# Side-chain preferences of a minibinder against a Tc1-like transposase DDE domain

A surface that mixes exposed backbone, aromatic rings, histidines and carboxylates makes competing demands on a binder, which must cover nonpolar groups without leaving buried polar atoms unpaired. The target here, a Tc1-like transposase DDE domain-containing protein, presents such a surface where a β-sheet meets neighboring helices.

Target sequence: MDATVVCIDQTKKSVQVEPRAAWFPRGTRPSVELSGQLDWTCLLGAITEDGDCFFSRFTEYVTADHAKHFILALCEEFEEDLIVVLDGAPYFQASDVTDLAARDDLAFVTLPAYSPELNPVEECWRQLQNALSNWFFDSLEQLTTAIDTALDQLSLPKVSNYF

Starting minibinder, 81 residues: MDKEKLKEILEEAVELSKKSKSKRPRFLVIDIEPGLFAHIIERRSGEPAKKVKIRKRGNYIIFSGFDLMSVDELIEKIEKL

The two are predicted to dock like this:
Amino acid sequence: MDATVVCIDQTKKSVQVEPRAAWFPRGTRPSVELSGQLDWTCLLGAITEDGDCFFSRFTEYVTADHAKHFILALCEEFEEDLIVVLDGAPYFQASDVTDLAARDDLAFVTLPAYSPELNPVEECWRQLQNALSNWFFDSLEQLTTAIDTALDQLSLPKVSNYF
Amino acid sequence: MDKEKLKEILEEAVELSKKSKSKRPRFLVIDIEPGLFAHIIERRSGEPAKKVKIRKRGNYIIFSGFDLMSVDELIEKIEKL
């Protein structure tokens, strides 16, 4: 029986990125009101044992439909059965997602609560955060461009090192 | 299925894909019921799709290479599924 482990995770990035330190560059103080709006984007990410990586980016709250579609796309792209590792977030645990376990080609493993270190996708989010650190994005377009650039430059962790 | 809404969704997806500077392969997933919901997913590596592939699985349809055809051509293919 051939099965591939796929780790999935979600993150959110906003136009108002908090400084990594409590300090501002000398001679500057951010006076820009970052619109007073909540401009943000959500990402779903997946890394497979074979080193494949998938992302989806959207400007709405993540829902069970997003999670379902993401997992279904993975199932259609791989010939092997999938063991999908995810956390206990409500959108991953909704019946629309968990009912997919009825498929012969899919099984779920839910990570324990408060265990981000067990998910290799968190390393991708750490790299993304570092690439975005201390920037004040003027628009969602600037943020998404920076995200796309950072995703192209990821150094993917090895899933086998985590399990 | 609401063909007018489907056309709007496909037009938006194709437009977004063509505006992207990324060469990553893209997939579009559409859930036909209870309402049309669309989701674009990018594979980080691999070559861009060379042809349109459409796969229907119950209530959802998955496209790859969806920006290689006009929206009218995509709708025509969907109607034949």

All structures and outcomes reflect how a predictive model sees the interface, and none comes from an experiment. Each design is made from and compared with the baseline, meaning the best design up to that point.

## The sheet face and an adjacent loop

The first design changes I to Y at position 41, on the binder's second strand, and is predicted to impair binding severely. The isoleucine rests against target F54 and F70, whereas the tyrosine variant cannot be placed reliably. A large ring with a hydroxyl probably does not fit beside these aromatic residues, and I41 stays.

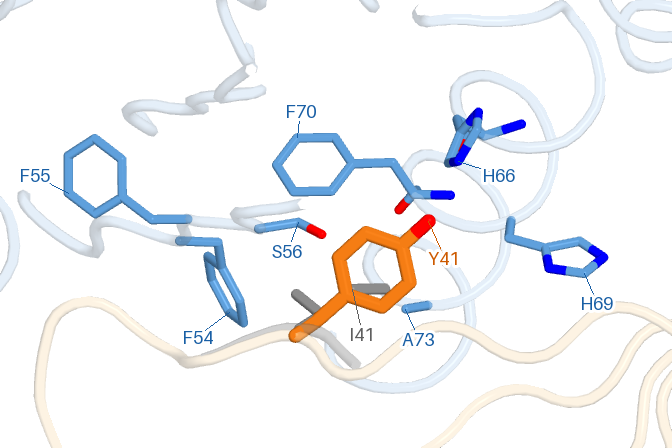
I to Y at position 41, overlaid on the earlier pose, with the old side chain in gray, the new one in orange and target residues, including F54 and F70, in blue. Throughout, dashed lines are the polar contacts of just the one model drawn; some don't hold up in repeat predictions, and the text doesn't count them.

Mutating D to G at position 31, on the first strand, makes the design far less likely to bind, by the model. Although close to the like charge of target D65, the aspartate forms a salt bridge with target K68 and both touches and hydrogen-bonds to H69. Glycine gives no dependable pose, perhaps because it offers none of these contacts and also loosens the strand. The mutation is dropped.

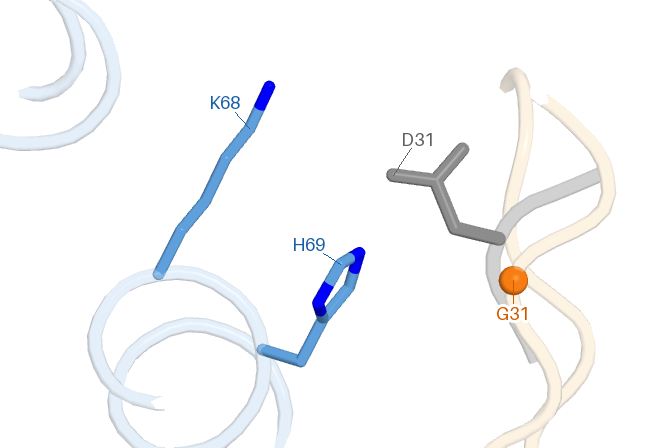
D to G at position 31, with target K68 and H69.

With R to W at position 24, in a binder loop, expected affinity is essentially unchanged. Salt bridges to target D148 and D152 give way to a hydrogen bond with D152. Binder R44 meanwhile trades its hydrogen bonds to the target backbone at L151, L154 and D152 for contacts that include a salt bridge with D148, which may compensate. The baseline keeps arginine.

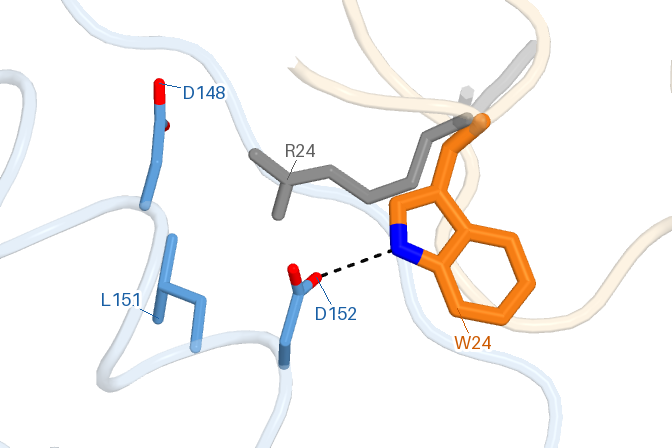
R to W at position 24, with target D148, L151 and D152.

## The first strand against the target helix

The mutation D to S at position 31 is computed to be unfavorable. Serine can hydrogen-bond but cannot reproduce the aspartate's charge pairing with target K68, which may matter in this background. The model leaves the variant's placement uncertain, and the starting design remains the baseline.

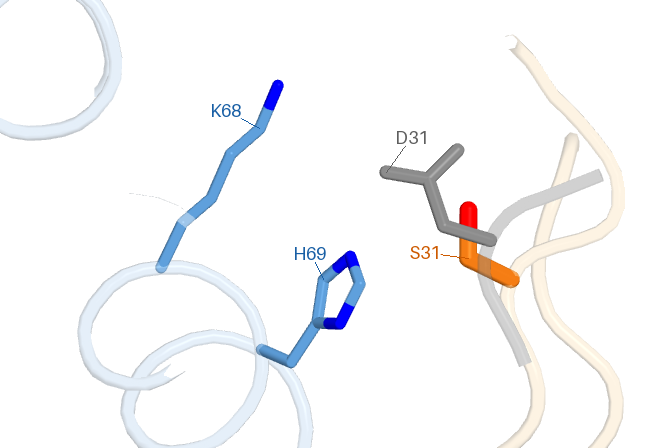
D to S at position 31, beside target K68 and H69.

Changing F to I at position 27 is expected to enhance affinity. Isoleucine preserves the phenylalanine's contacts with target F54 and E77 and also reaches A73. Elsewhere, binder Y60 gains contacts with target K68 and H69, while binder D31 loses its hydrogen bond and packing with H69. A compact β-branched residue suits a strand and may let the sheet settle differently on the helix. This design becomes the baseline.

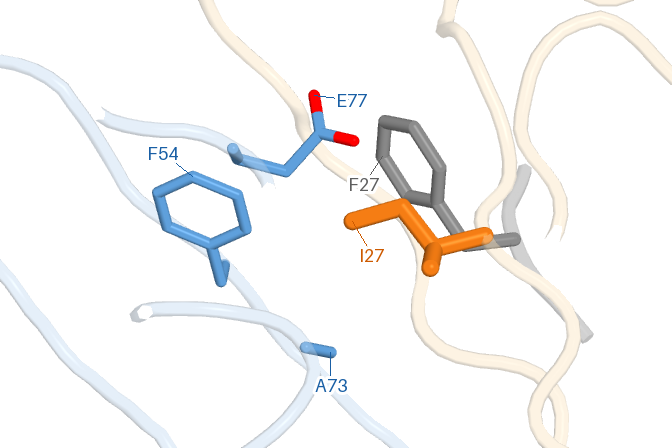
F to I at position 27, with target F54, A73 and E77.

A design carrying D to Y at position 31 is inferior by the score. The aspartate now only grazes target H69, so lost contacts explain little. Tyrosine yields no trustworthy pose and may simply be too bulky here. It is not retained.

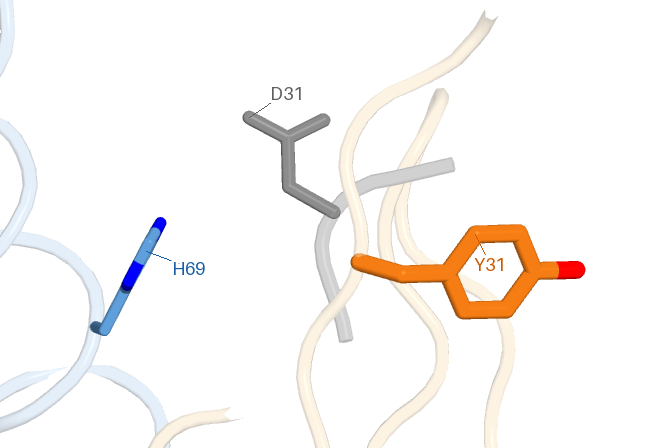
D to Y at position 31, next to target H69.

## Around the target's strand edge

The mutation H to A at position 39, on the binder's second strand, is expected to reduce affinity sharply. The histidine hydrogen-bonds to target S56 and lies against H66 and H69, linking the target's strand and helix. A methyl group can neither span that space nor supply the bond, which plausibly explains why the model finds no settled arrangement. The baseline is unchanged.

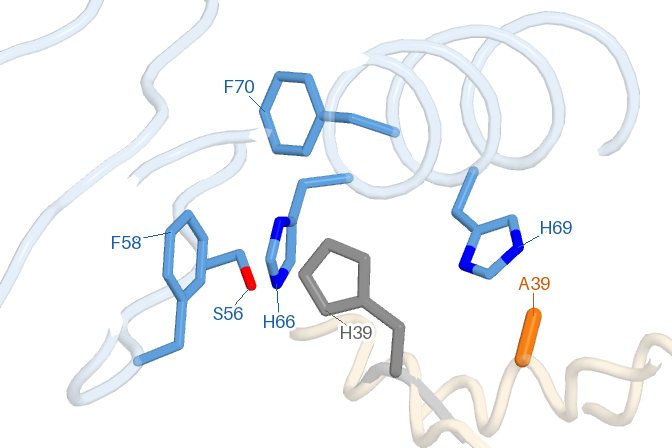
H to A at position 39, overlaid on the earlier pose near target S56, H66 and H69.

Mutating L to Y at position 16, in the binder's first helix, is predicted to improve binding greatly. Leucine has no persistent contact with the target, but tyrosine hydrogen-bonds to target R57. Binder R24 and E42 also come to rest on target F55, while binder S45 loses its contacts with target D52 and C53. The long, rigid side chain appears to extend the interface by delivering a hydroxyl to the arginine. Y16 is carried forward.

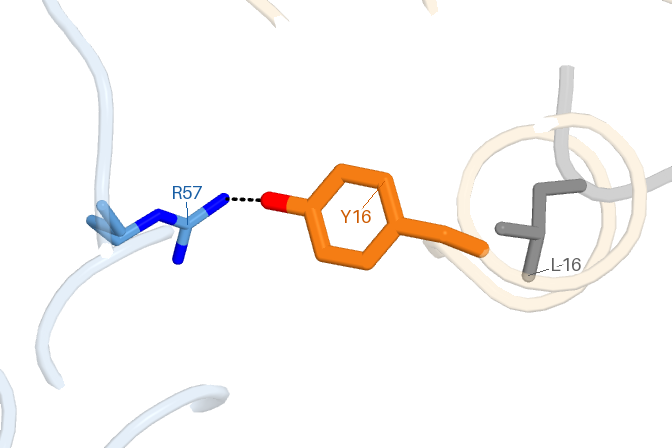
L to Y at position 16, with target R57.

With Y to Q at position 16, the design is less likely to bind, by the model. Glutamine does not maintain the bond to target R57, and binder I27 loses touch with target A73, although binder S45 regains a hydrogen bond to target D52. Since neither leucine nor glutamine matches tyrosine, reach and polarity seem to be needed together. The baseline keeps Y16.

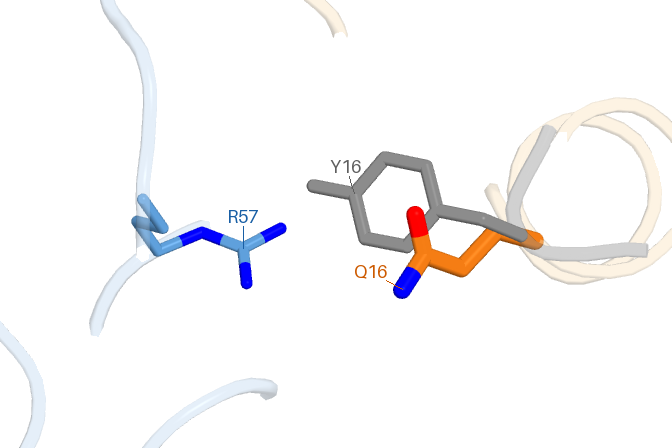
Y to Q at position 16, with target R57.

The change of R to I at position 24 is computed to be roughly neutral. Arginine lies on target F55 and pairs with D148 and D152, but also sits near the positive target R57. Isoleucine makes no lasting contact, while binder S22 gains a hydrogen bond to target D152 and binder R44 rearranges. As with tryptophan, other binder residues seem to absorb the loss. R24 remains.

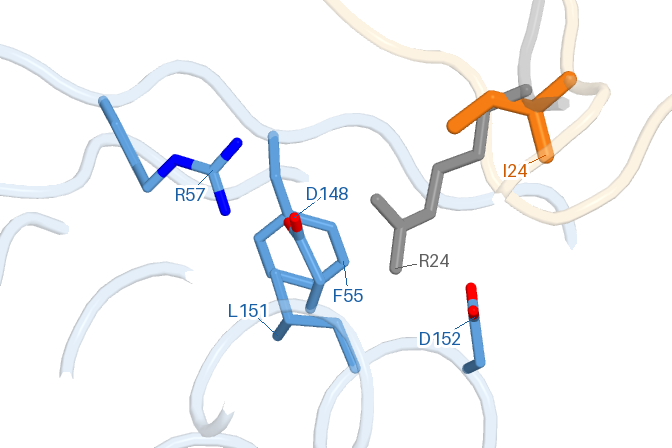
R to I at position 24, with target F55, R57, D148 and D152.

## The histidine patch

Applied to the current baseline, D to S at position 31 is predicted to improve binding. Here the aspartate pairs with target K68 and touches H69 without hydrogen-bonding to it. Serine gives up the salt bridge, forms that hydrogen bond and removes a negative charge near target D65. The same mutation is unfavorable in the starting design, where aspartate already bonds to H69, so binder I27 and Y16 may have shifted the balance. S31 joins the baseline.

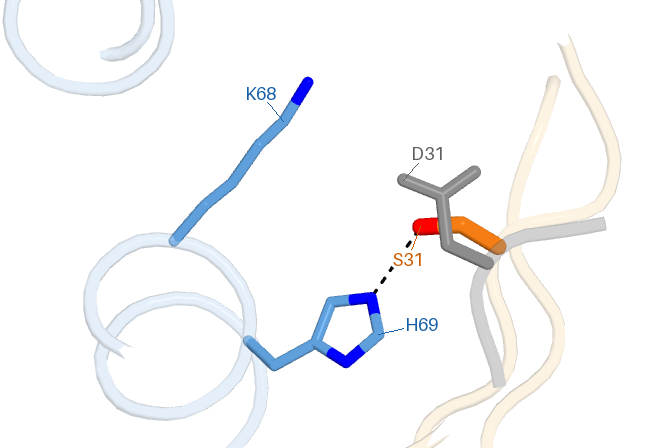
D to S at position 31, with target K68 and H69.

A design with H to M at position 39 is far inferior by the score. In this baseline the histidine touches target F58, H66 and H69 and hydrogen-bonds to both histidines. Methionine gives no reliable pose and is discarded. Together with alanine, it suggests that the site needs polar groups as well as volume.

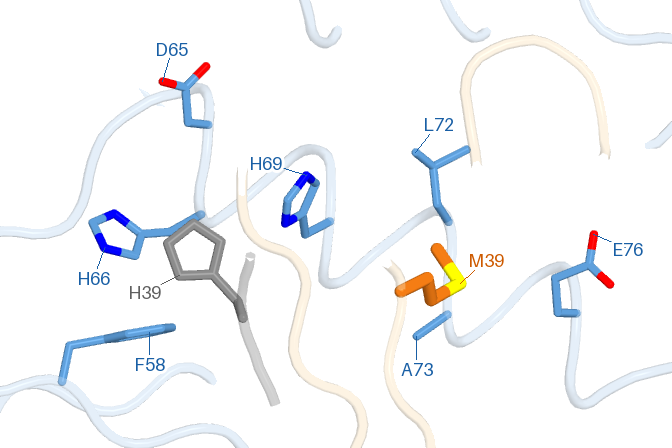
H to M at position 39, overlaid on the earlier pose near target F58, H66 and H69.

Combining F to K at position 37 with H to Q at position 39 is computed to be favorable. The phenylalanine lies against target D65 and H69, whereas lysine forms a salt bridge with D65, a more natural match for a carboxylate. Glutamine stays against target H66 and H69 and hydrogen-bonds to S56, H69 and the backbone of H66, its amide offering a donor and an acceptor much as histidine does. Neither mutation is tested alone, so the gain belongs to the pair, and both are carried forward.

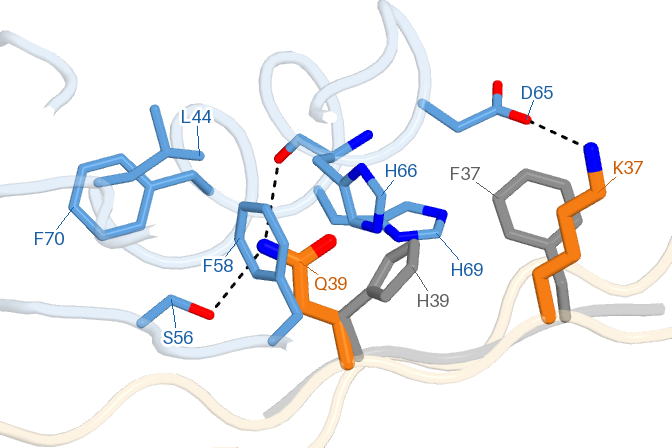
F to K at position 37 and H to Q at position 39, with target S56, D65, H66 and H69.

Mutating S to H at position 31 is expected to reduce affinity. Serine's close, hydrogen-bonded contact with target H69 dwindles to a glancing one, and a new contact between binder Q39 and target F58 apparently does not make up for it. As with tyrosine, a ring seems poorly suited to this position. S31 stays.

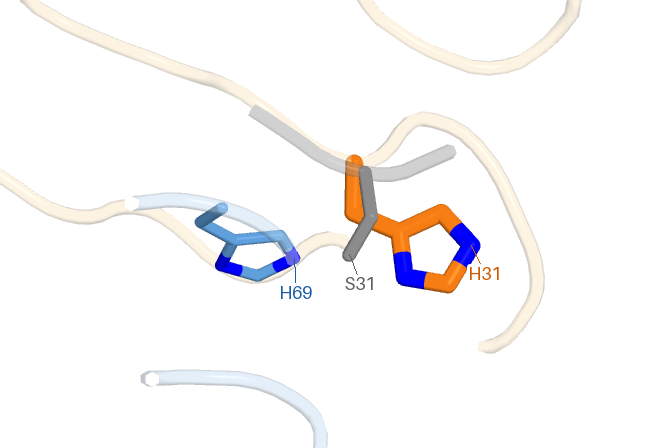
S to H at position 31, beside target H69.

## Packing between the sheet and the helix

The mutation V to K at position 29, on the first strand, is computed to be strongly unfavorable. Valine sits against target H69, and with lysine the model cannot dock the binder with confidence. A long, charged side chain is probably hard to accommodate between the sheet and the helix, so the baseline keeps valine.

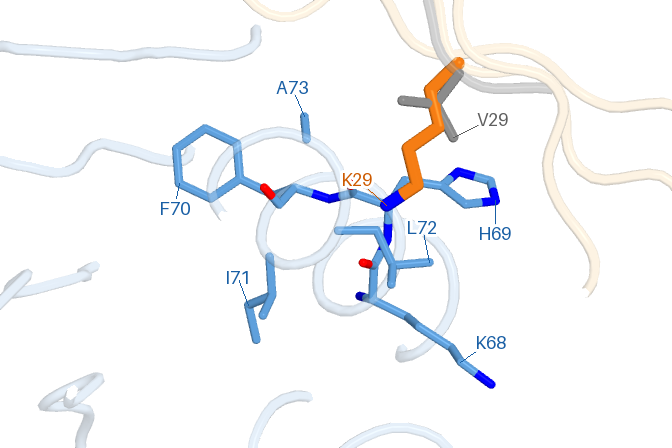
V to K at position 29, overlaid on the earlier pose near target H69, L72 and A73.

Changing I to V at position 41 leaves the design about as likely to bind, by the model. Valine meets the same target residues, F54, F70 and A73, and binder V29 gains a contact with A73. The missing carbon appears dispensable, but without a clear gain I41 is retained.

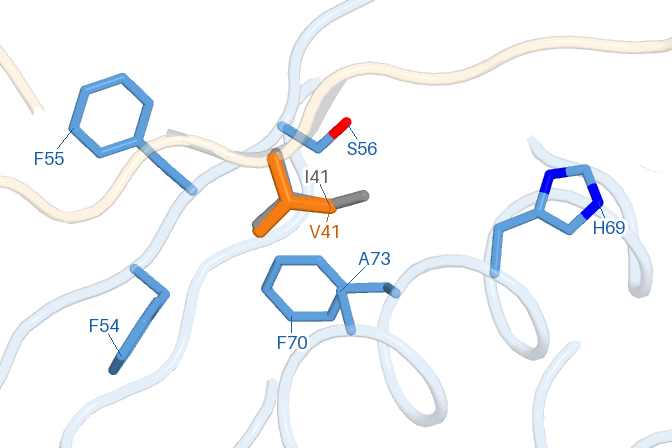
I to V at position 41, with target F54, F70 and A73.

A design with I to T at position 41 is about level with the baseline by the score. Threonine keeps the packing against target F54, F70 and A73 and adds a hydrogen bond to S56. Binder I27 and V29 gain packing, but binder K37 loses its salt bridge and Q39 its bonds to target S56 and H69. These changes may offset one another, and the mutation is not adopted.

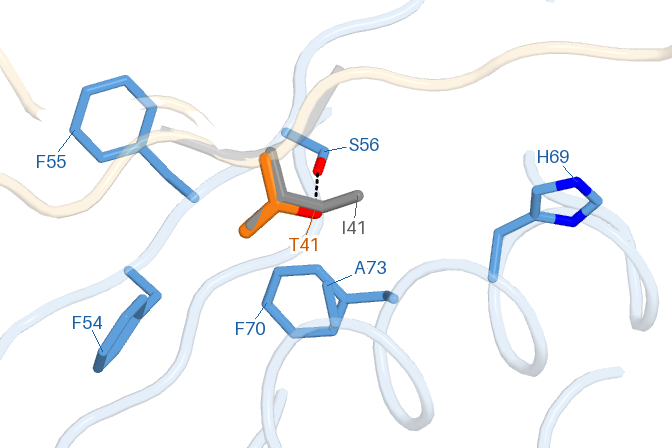
I to T at position 41, with target F54, S56, F70 and A73.

## The whole interface

The best design overall carries L to Y at position 16, F to I at position 27, D to S at position 31, F to K at position 37 and H to Q at position 39. Its interface is predicted with confidence, and by the model it is far more likely to bind than the starting design.

Final sequence: MDKEKLKEILEEAVEYSKKSKSKRPRILVISIEPGLKAQIIERRSGEPAKKVKIRKRGNYIIFSGFDLMSVDELIEKIEKL

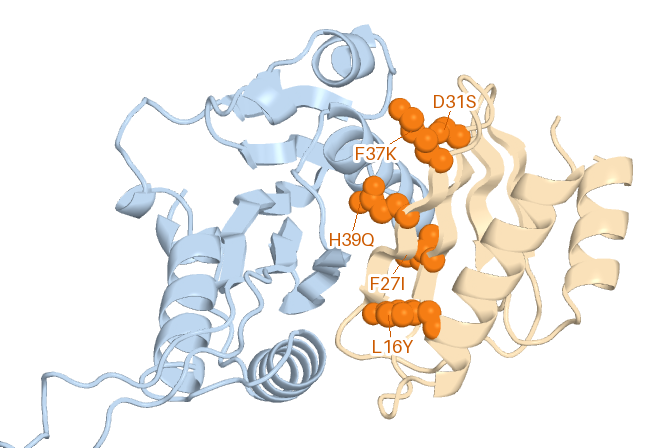
The final complex, with the target in pale blue, the binder in pale orange and the side chains that differ from the start as orange spheres.

The predictions favor a binder that pairs its backbone with the target's strand, through positions 40, 42 and 44, while its sheet covers the adjacent helix. On that face they prefer compact β-branched residues: isoleucine at 27, valine at 29, and isoleucine, valine or threonine at 41. Near the target's histidines they favor hydrogen-bonding side chains, with histidine or glutamine at 39 and, once I27 and Y16 are present, serine at 31. Glutamine at 39 is supported in combination with lysine at 37, opposite target D65. Tyrosine at 16, reaching target R57, gives the largest predicted gain.

Binder arginines 43, 55 and 57 complement acidic target residues but are not varied, while position 24 tolerates both replacements tried. The model disfavors a bulky ring at 41 or 31, glycine at 31, lysine at 29, a nonpolar side chain at 39 and loss of the tyrosine at 16. Serine's reversal at position 31 shows that a predicted preference can depend on the rest of the binder.